# Side-chain replacements in a nanobody against a UPF0301 protein

An arginine projected from a loop of the target, close to a glutamate, placing opposite charges beside a largely hydrophobic site. The target was UPF0301 protein FSZ31_08900 from Pseudomonadota, possibly a single domain of it, and the binder was a nanobody. Every structure and outcome described here was computed, and nothing was measured.

Target sequence: MSALDQLAGHLLLALPTIGDPRFHHSVIAMCSHDEEGALGIDIGSPIEGMTVGDVFTQFDIATTQRFDQPVLFGGPVEPQRGFILHGDDWDTPGALKVAGLWSLSASIETLRAIAAGEGPRDWLLALGYAGWGAGQLEGEIAANAWHIGDYDERCFYREAPRDKWGASFAAQGIDADRISSAAGSA

Starting nanobody: QVQLVESGGGLVQAGGSLRLSCAASGFTFRIHNMGWYRQAPGKEREFVAAIYGLNGSTYYADSVKGRFTISRDNAKNTVYLQMNSLKPEDTAVYYCAVDLGTFGSFGFEFNYWGQGTQVTVSS

Structure prediction before any mutation:
């Protein structure tokens, strides 16, 4: 129990041994990890055809600018629940602070602040999350399902979602083509 | 199906203590904000205390600060309200509540309620 590695603040980068196509090239931002389990948000998987502007319209939130950013599929658990990952220039009473690197918020007020141009400078909007029970994530890592990556602010916020997987490997000096080739005949 | 089941209410003399429990099921307990509200006869429900799901921070109505403590046990899917130094004006039905919307609120916009448990404080 007390010897468990904590992965909050790290990224999980999907390896070819993951069979579930929903996690192909996923980049999971680990928000909490303890002896009871883990919670992460996939920041590399956009929801097709859904923009942040669409979410503002759905909630009747007026905006000061156009928001064409994709909404992310954060994972299969509670896919109707919204989350905002953001920098430390914005703070709310209920936000989870992750290793001094980002915050996780689930509040409508954060969303409204973004729409008004008064929110965090850097942010991502996701629906749903990835959850692990006790020991489950550790087992998946031991089975070579995930590469543990480091936070990189540019990759986290500024890369297009589908490019984050490769960019996260590149930030560690790892050629992503070698990862894909190791699973196949190239 | 969502269920919130309150227990621990009863009759207590002023100055006494009670601990309320709310067993939750049918949703992912860990990520949802939880709260306690109360309603005295002929009055609207009023906020008592709340606890955020993500970070565990707590908030209290001014009338109960320093006397009541909200806490949660994620392993048991249970939220508690420890009530100390009880006063006759604390007499009410106490309701457990959860926020089940797409987004939560700093002001706690709870949208599902338990059946309530009666607390009666006699002088």
């Amino acid at each position: 129990m007390s010897a468990l590695d904590q992965l909050a603040g790290h990224l999980l980068l999907a390896l070819p041994t993951i069979g579930d196509p929903r996690f192909h090239h996923s980049v999971i931002a680990m928000c909490s990890h303890d002896e009871e389990g883990a919670l992460g948000i996939d920041i590399g998987s956009p929801i097709e055809g859904m923009t942040v502007g669409d979410v503002f319209t759905q909630f009747d939130i007026a905006t000061t600018q156009r928001f064409d950013q994709p909404v992310l599929f954060g994972g299969p658990v509670e896919p109707q629940r919204g989350f905002i990952l953001h920098g430390d220039d914005w703070d709310t009473p209920g936000a989870l602070k992750v290793a001094g690197l980002w915050s996780l918020s689930a509040s409508i007020e954060t969303l409204r602040a973004i729409a008004a141009g008064e929110g965090p400078r850097d942010w991502l909007l996701a629906l749903g999350y990835a959850g692990w029970g006790a020991g489950q994530l550790e087992g998946e890592i031991a089975a070579n399902a995930w590469h543990i990556g480091d936070y990189d602010e540019r990759c986290f916020y500024r890369e297009a979602p589908r490019d984050k997987w490769g960019a996260s490997f590149a930030a560690q000096g790892i050629d992503a083509d070698r990862i894909s080739s190791a699973a196949g005949s190239a | 199906q969502v269920q919130l089941v309150e227990s621990g209410g009863g009759l207590v003399q002023a100055g006494g203590s009670l601990r309320l429990s709310c067993a939750a099921s049918g949703f992912t307990f860990r990520i949802h904000n939880m709260g306690w509200y109360r309603q005295a006869p002929g009055k609207e429900r009023e906020f008592v205390a709340a606890i955020y799901g993500l970070n565990g921070s707590t908030y209290y109505a001014d009338s109960v600060k320093g006397r009541f403590t909200i806490s949660r046990d994620n392993a048991k899917n249970t939220v508690y309200l420890q009530m100390n130094s009880l006063k006759p004006e604390d007499t009410a039905v106490y309701y457990c509540a959860v926020d089940l919307g797409t987004f939560g609120s700093f002001g706690f916009e709870f949208n599902y309620w338990g059946q309530g448990t009666q607390v009666t404080v006699s002088s």

Residues are numbered sequentially along each chain, without an antibody numbering scheme. Each mutant was compared with the parent, meaning the best design up to that point.

## L54Y

Replacing the binder's L54 with tyrosine gave a large predicted loss. In the parent, this CDR2 leucine lay against target strand residues L104 and S105. The mutant could not be docked reliably, suggesting that a long, rigid, hydroxyl-bearing ring fitted that surface poorly.

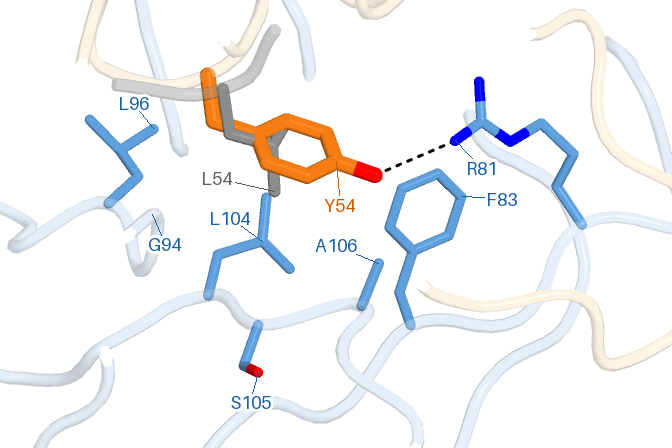
L54Y near target F83, L104 and S105, with the old side chain in gray, the new one in orange and target residues in blue. Dashes in these pictures mark polar contacts in a single prediction; the text goes by what most predictions agree on, which may be fewer bonds.

## D99P

The D99P mutant ranked lower. The binder's D99, in CDR3, had formed a salt bridge with the target's loop arginine, R81, whereas proline only grazed it. Losing the charge pair was a likely cause, although proline may also have constrained the backbone.

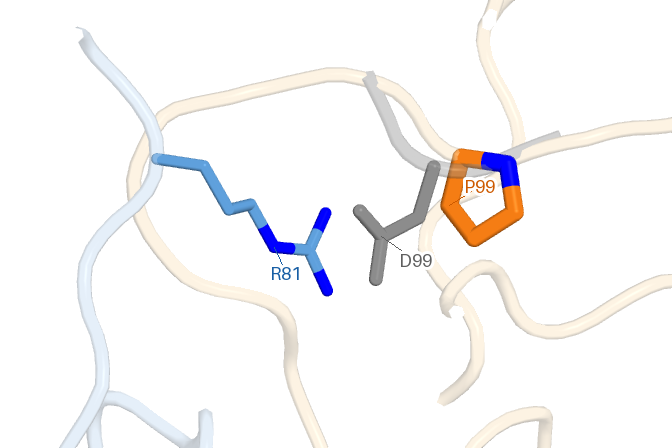
D99P beside target R81.

## F103M

Computed binding went down sharply with F103M. The binder's F103, in CDR3, occupied a hydrophobic pocket formed by target F59, G82, I84, S107, I108, L111 and L125. Methionine left the binding arrangement uncertain, perhaps because a flexible chain could not reproduce the broad face of a ring.

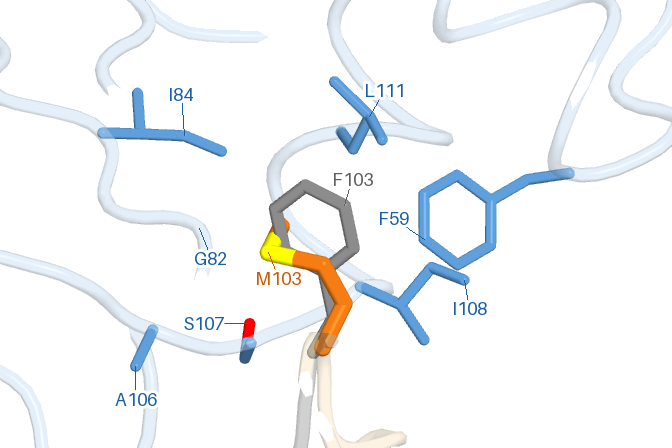
F103M among target F59, I84, I108 and L111.

## L54A

The calculation strongly disfavored L54A. No dependable model of the complex emerged, and alanine was probably too short to cover target L104 and S105 as leucine had. Shrinking this side chain was thus no more acceptable than enlarging it.

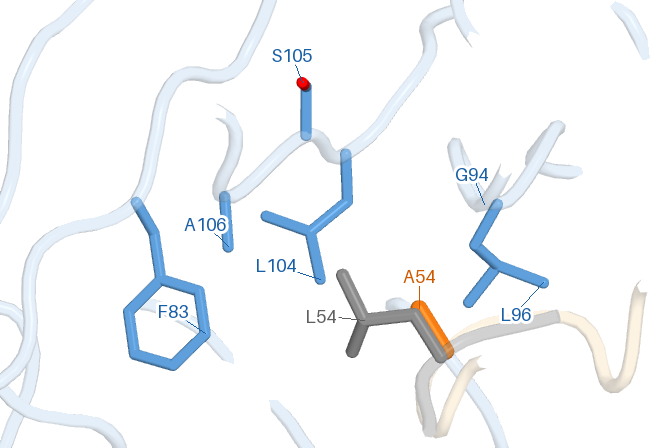
L54A near target L104, S105 and A106.

## F103L

With F103L, the predicted effect was strongly negative. Leucine kept the hydrophobic character suited to target F59, L111 and L125, yet the binder's placement became unreliable. The pocket appeared to need phenylalanine's size and flatness as well.

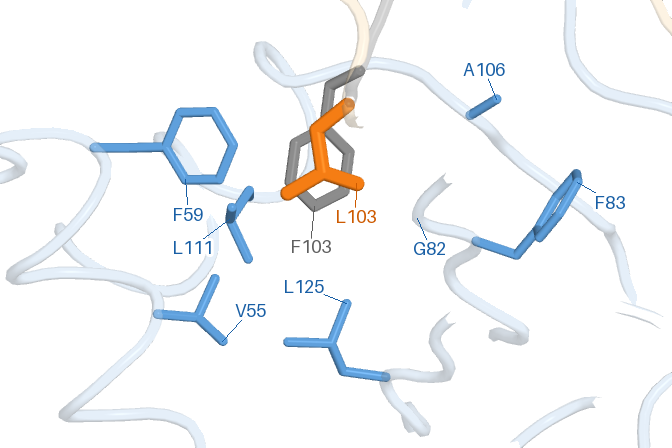
F103L with target V55, F59, L111 and L125.

## H32R

The H32R replacement produced a predicted gain. The binder's CDR1 histidine had hydrogen-bonded to target E78 and rested against target R81. Arginine kept the R81 contact and formed a salt bridge with E78, which presumably outweighed the repulsion between neighboring arginines. This mutant became the parent.

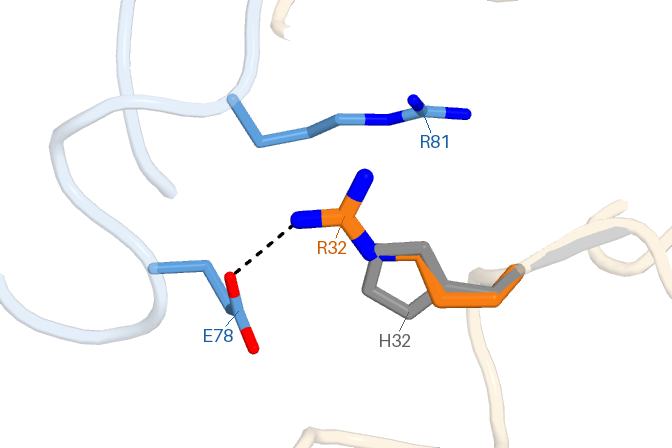
H32R beside target E78 and R81.

## F103Y

F103Y ranked far lower than the new parent. The binder's phenylalanine still sat among target F59, I108, L111 and L125, but tyrosine yielded no trustworthy arrangement. Its extra hydroxyl may have been hard to accommodate, since burying a polar group without a hydrogen-bond partner is costly.

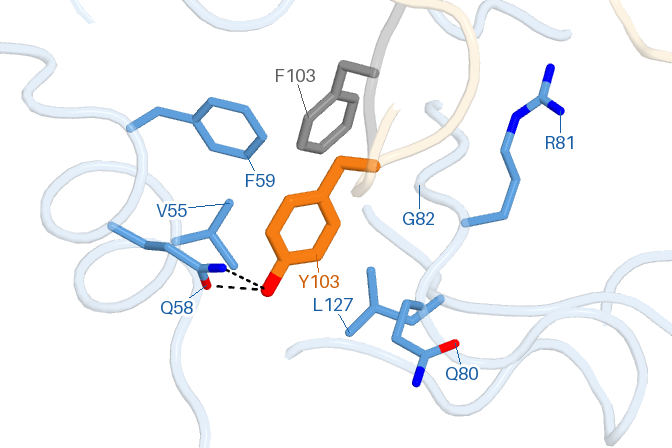
F103Y near target V55, Q58, F59 and G82.

## F103H

A large predicted loss also followed F103H. Histidine offered a flat ring, but a smaller and more polar one, and the complex could not be modelled with confidence. It was probably a poor match for the nonpolar walls supplied by target F59, I108 and L111.

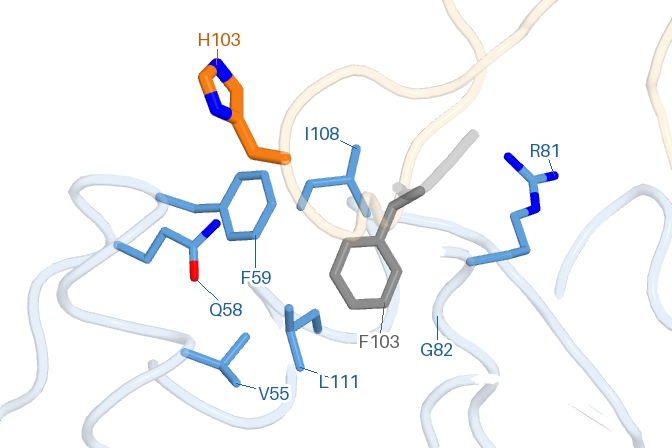
F103H laid onto the earlier design's pose, near target F59, I108 and L111.

## L54F

Phenylalanine in place of the binder's L54 was heavily disfavored by the calculation. As with tyrosine, no reliable arrangement replaced leucine's contact with target L104 and S105. Because this ring lacked a hydroxyl, shape seemed a better explanation than polarity for both results.

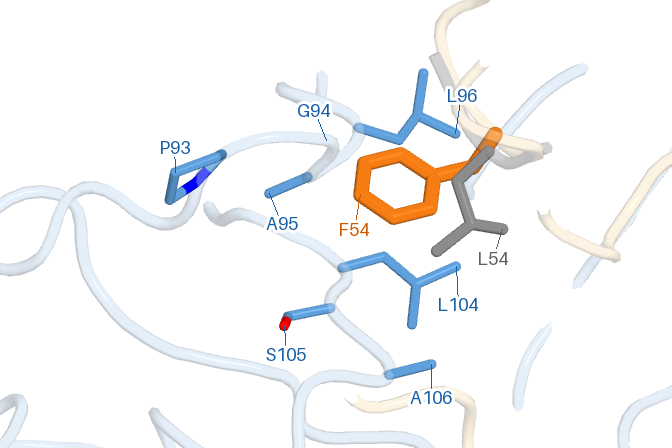
L54F laid onto the earlier design's pose, near target L96, L104 and S105.

## Y52G

Y52G sent computed binding steeply down. The binder's CDR2 tyrosine had leaned on target loop residues P93 and G94, and without it the docking was uncertain. Aromatic rings pair well with proline and exposed backbone, so glycine probably removed useful contact while also loosening CDR2.

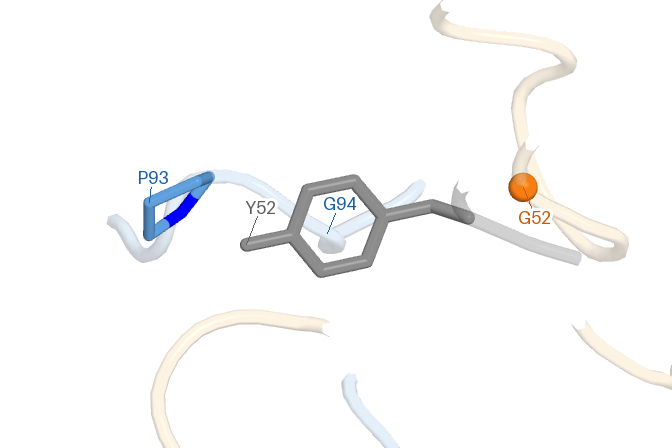
Y52G beside target P93 and G94.

## T28I

The T28I mutant ranked much lower. The binder's T28, in CDR1, had hydrogen-bonded to target E78 through both backbone and side chain, and had touched target Y129. Isoleucine stayed against E78 and kept the backbone bond, but lost the side-chain bond and the Y129 contact. Placing a nonpolar group beside a carboxylate may have added to the cost.

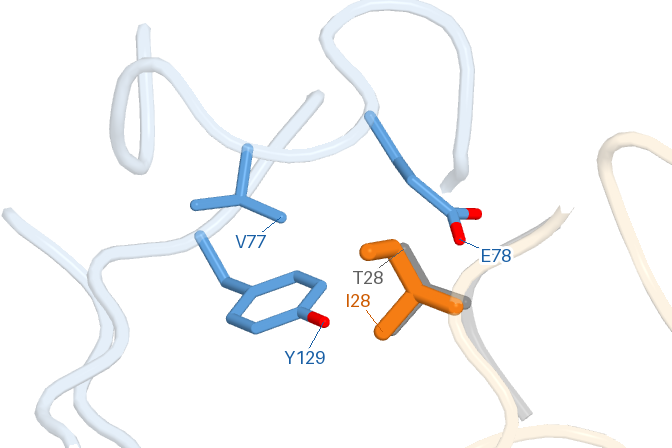
T28I with target V77, E78 and Y129.

## L54M

For L54M, the predicted effect was again strongly negative. Methionine preserved the binder's contacts with target L104 and S105 and also reached target F83, so the contacts did not explain the loss. Taken together, the replacements here suggested a preference for leucine's particular branched shape.

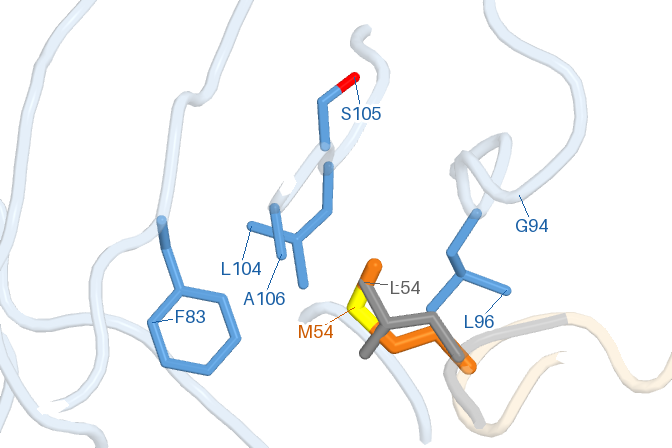
L54M near target F83, L104 and S105.

## F106R

F106R left the ranking essentially unchanged. The binder's F106, in CDR3, had lain against target P93 and E109, with a backbone hydrogen bond to E109. Arginine retained that bond and the P93 contact, but no longer rested on E109 and formed no salt bridge with it. The neighboring binder S105 also lost its hydrogen bond to E109. The ring seemed dispensable, but the replacement was not carried forward.

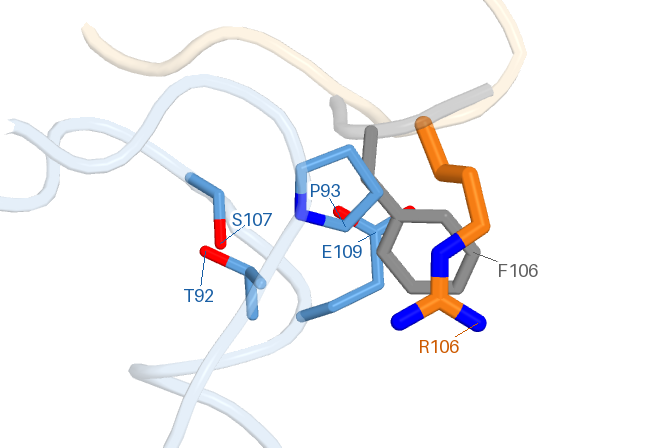
F106R near target T92, P93, S107 and E109.

## R32Q

Changing the binder's R32 to glutamine caused a large predicted loss. Glutamine can form hydrogen bonds but cannot make arginine's salt bridge with target E78, and the mutant had no well-defined placement. Since the starting histidine had supported a complex, the missing charge was probably only part of the reason.

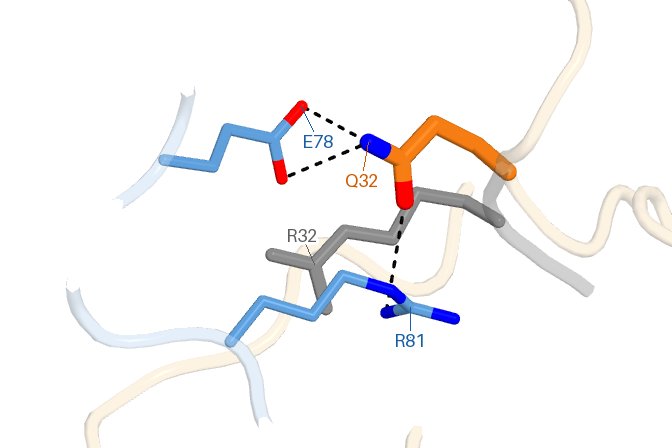
R32Q beside target E78 and R81.

## F106D

Computed binding went up with F106D. Aspartate kept the binder's contacts with target P93 and E109, including the backbone bond, while touching target T92 and gaining a hydrogen bond to target S107. That bond plausibly compensated for bringing a negative charge close to E109. The replacement was kept, giving an H32R/F106D parent.

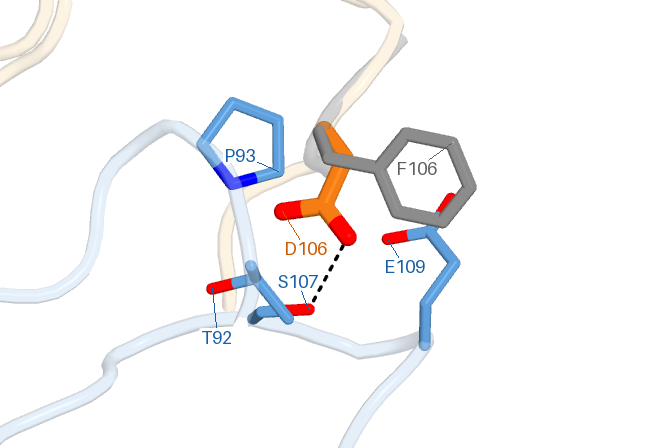
F106D among target T92, P93, S107 and E109.

## I31L

The calculation favored I31L. The binder's CDR1 isoleucine had touched target E78, R81 and Y129. Leucine stayed against Y129, reached target L39 and formed a backbone hydrogen bond to R81.

The wider interface shifted too. Binder R30 gained a hydrogen bond to the backbone of target A38, binder L54 reached target A106, and binder T102 met target R81. Meanwhile, binder T28 lost its hydrogen bonds to target E78 and its contact with target Y129. Moving the side-chain branch apparently let the nanobody settle differently, so the gain could not be assigned to one contact. This mutant became the parent.

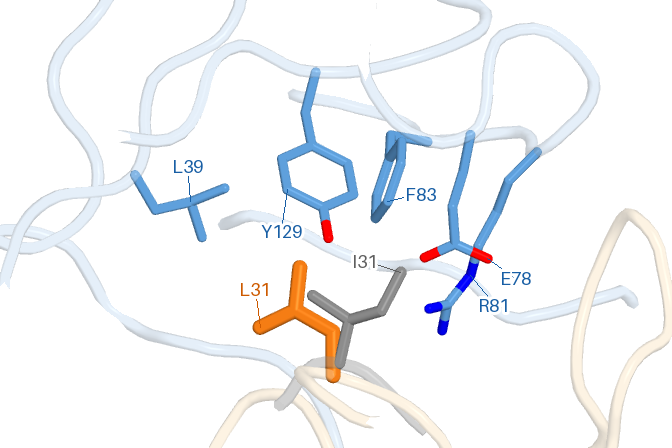
I31L near target L39, E78, R81 and Y129.

## G104P

G104P ranked about level with the parent. The binder's CDR3 glycine had formed backbone hydrogen bonds with target A106 and I108. Proline, which has no amide hydrogen, kept the I108 bond but merely rested against A106. Binder F103 gained contact with target V55 and lost target S107, while binder L54 lost target A106. These changes may have offset one another, and glycine was retained.

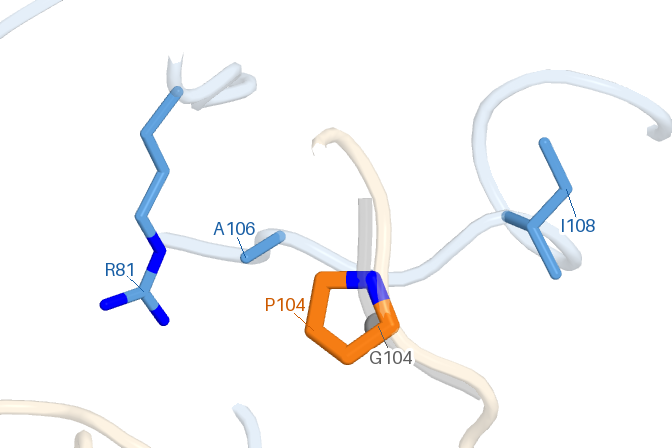
G104P beside target A106 and I108.

## The resulting design

The best design was I31L/H32R/F106D. It ranked far higher than the starting nanobody, and its interface was predicted with confidence.

Final nanobody: QVQLVESGGGLVQAGGSLRLSCAASGFTFRLRNMGWYRQAPGKEREFVAAIYGLNGSTYYADSVKGRFTISRDNAKNTVYLQMNSLKPEDTAVYYCAVDLGTFGSDGFEFNYWGQGTQVTVSS

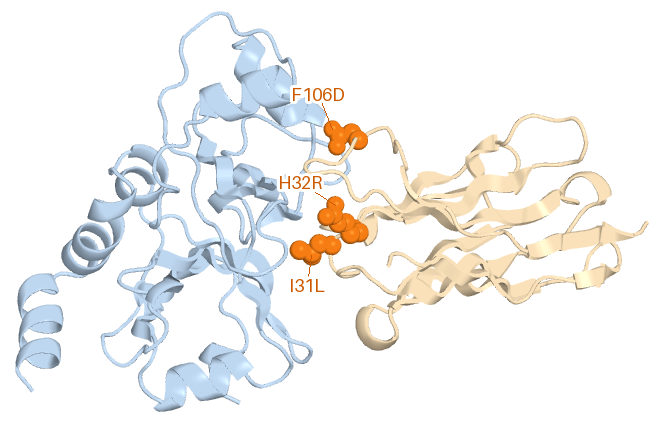
The whole final complex, with the target in pale blue, the binder in pale orange and the side chains that differ from the start as orange spheres.

## What the predictions favored at this site

The predictions favored closely fitted hydrophobic side chains: binder F103 in the pocket around target F59, I108 and L111, and binder L54 against target L104 and S105. Every alternative tried at either position, even a conservative one, was strongly disfavored. They also favored keeping binder Y52 over target P93 and G94.

Near target E78 and R81, the preferred binder residues were arginine at 32 to pair with E78, and leucine at 31 to reach target L39 and Y129. Isoleucine at 28, glutamine at 32 and proline at 99 were replacements to avoid, although neither T28's hydrogen bonds nor D99's salt bridge appeared in the final interface.

Binder positions 104 and 106 were more tolerant. Glycine or proline served at 104, while at 106 the calculation preferred a short aspartate able to hydrogen-bond to target S107, despite the like charge of target E109 nearby.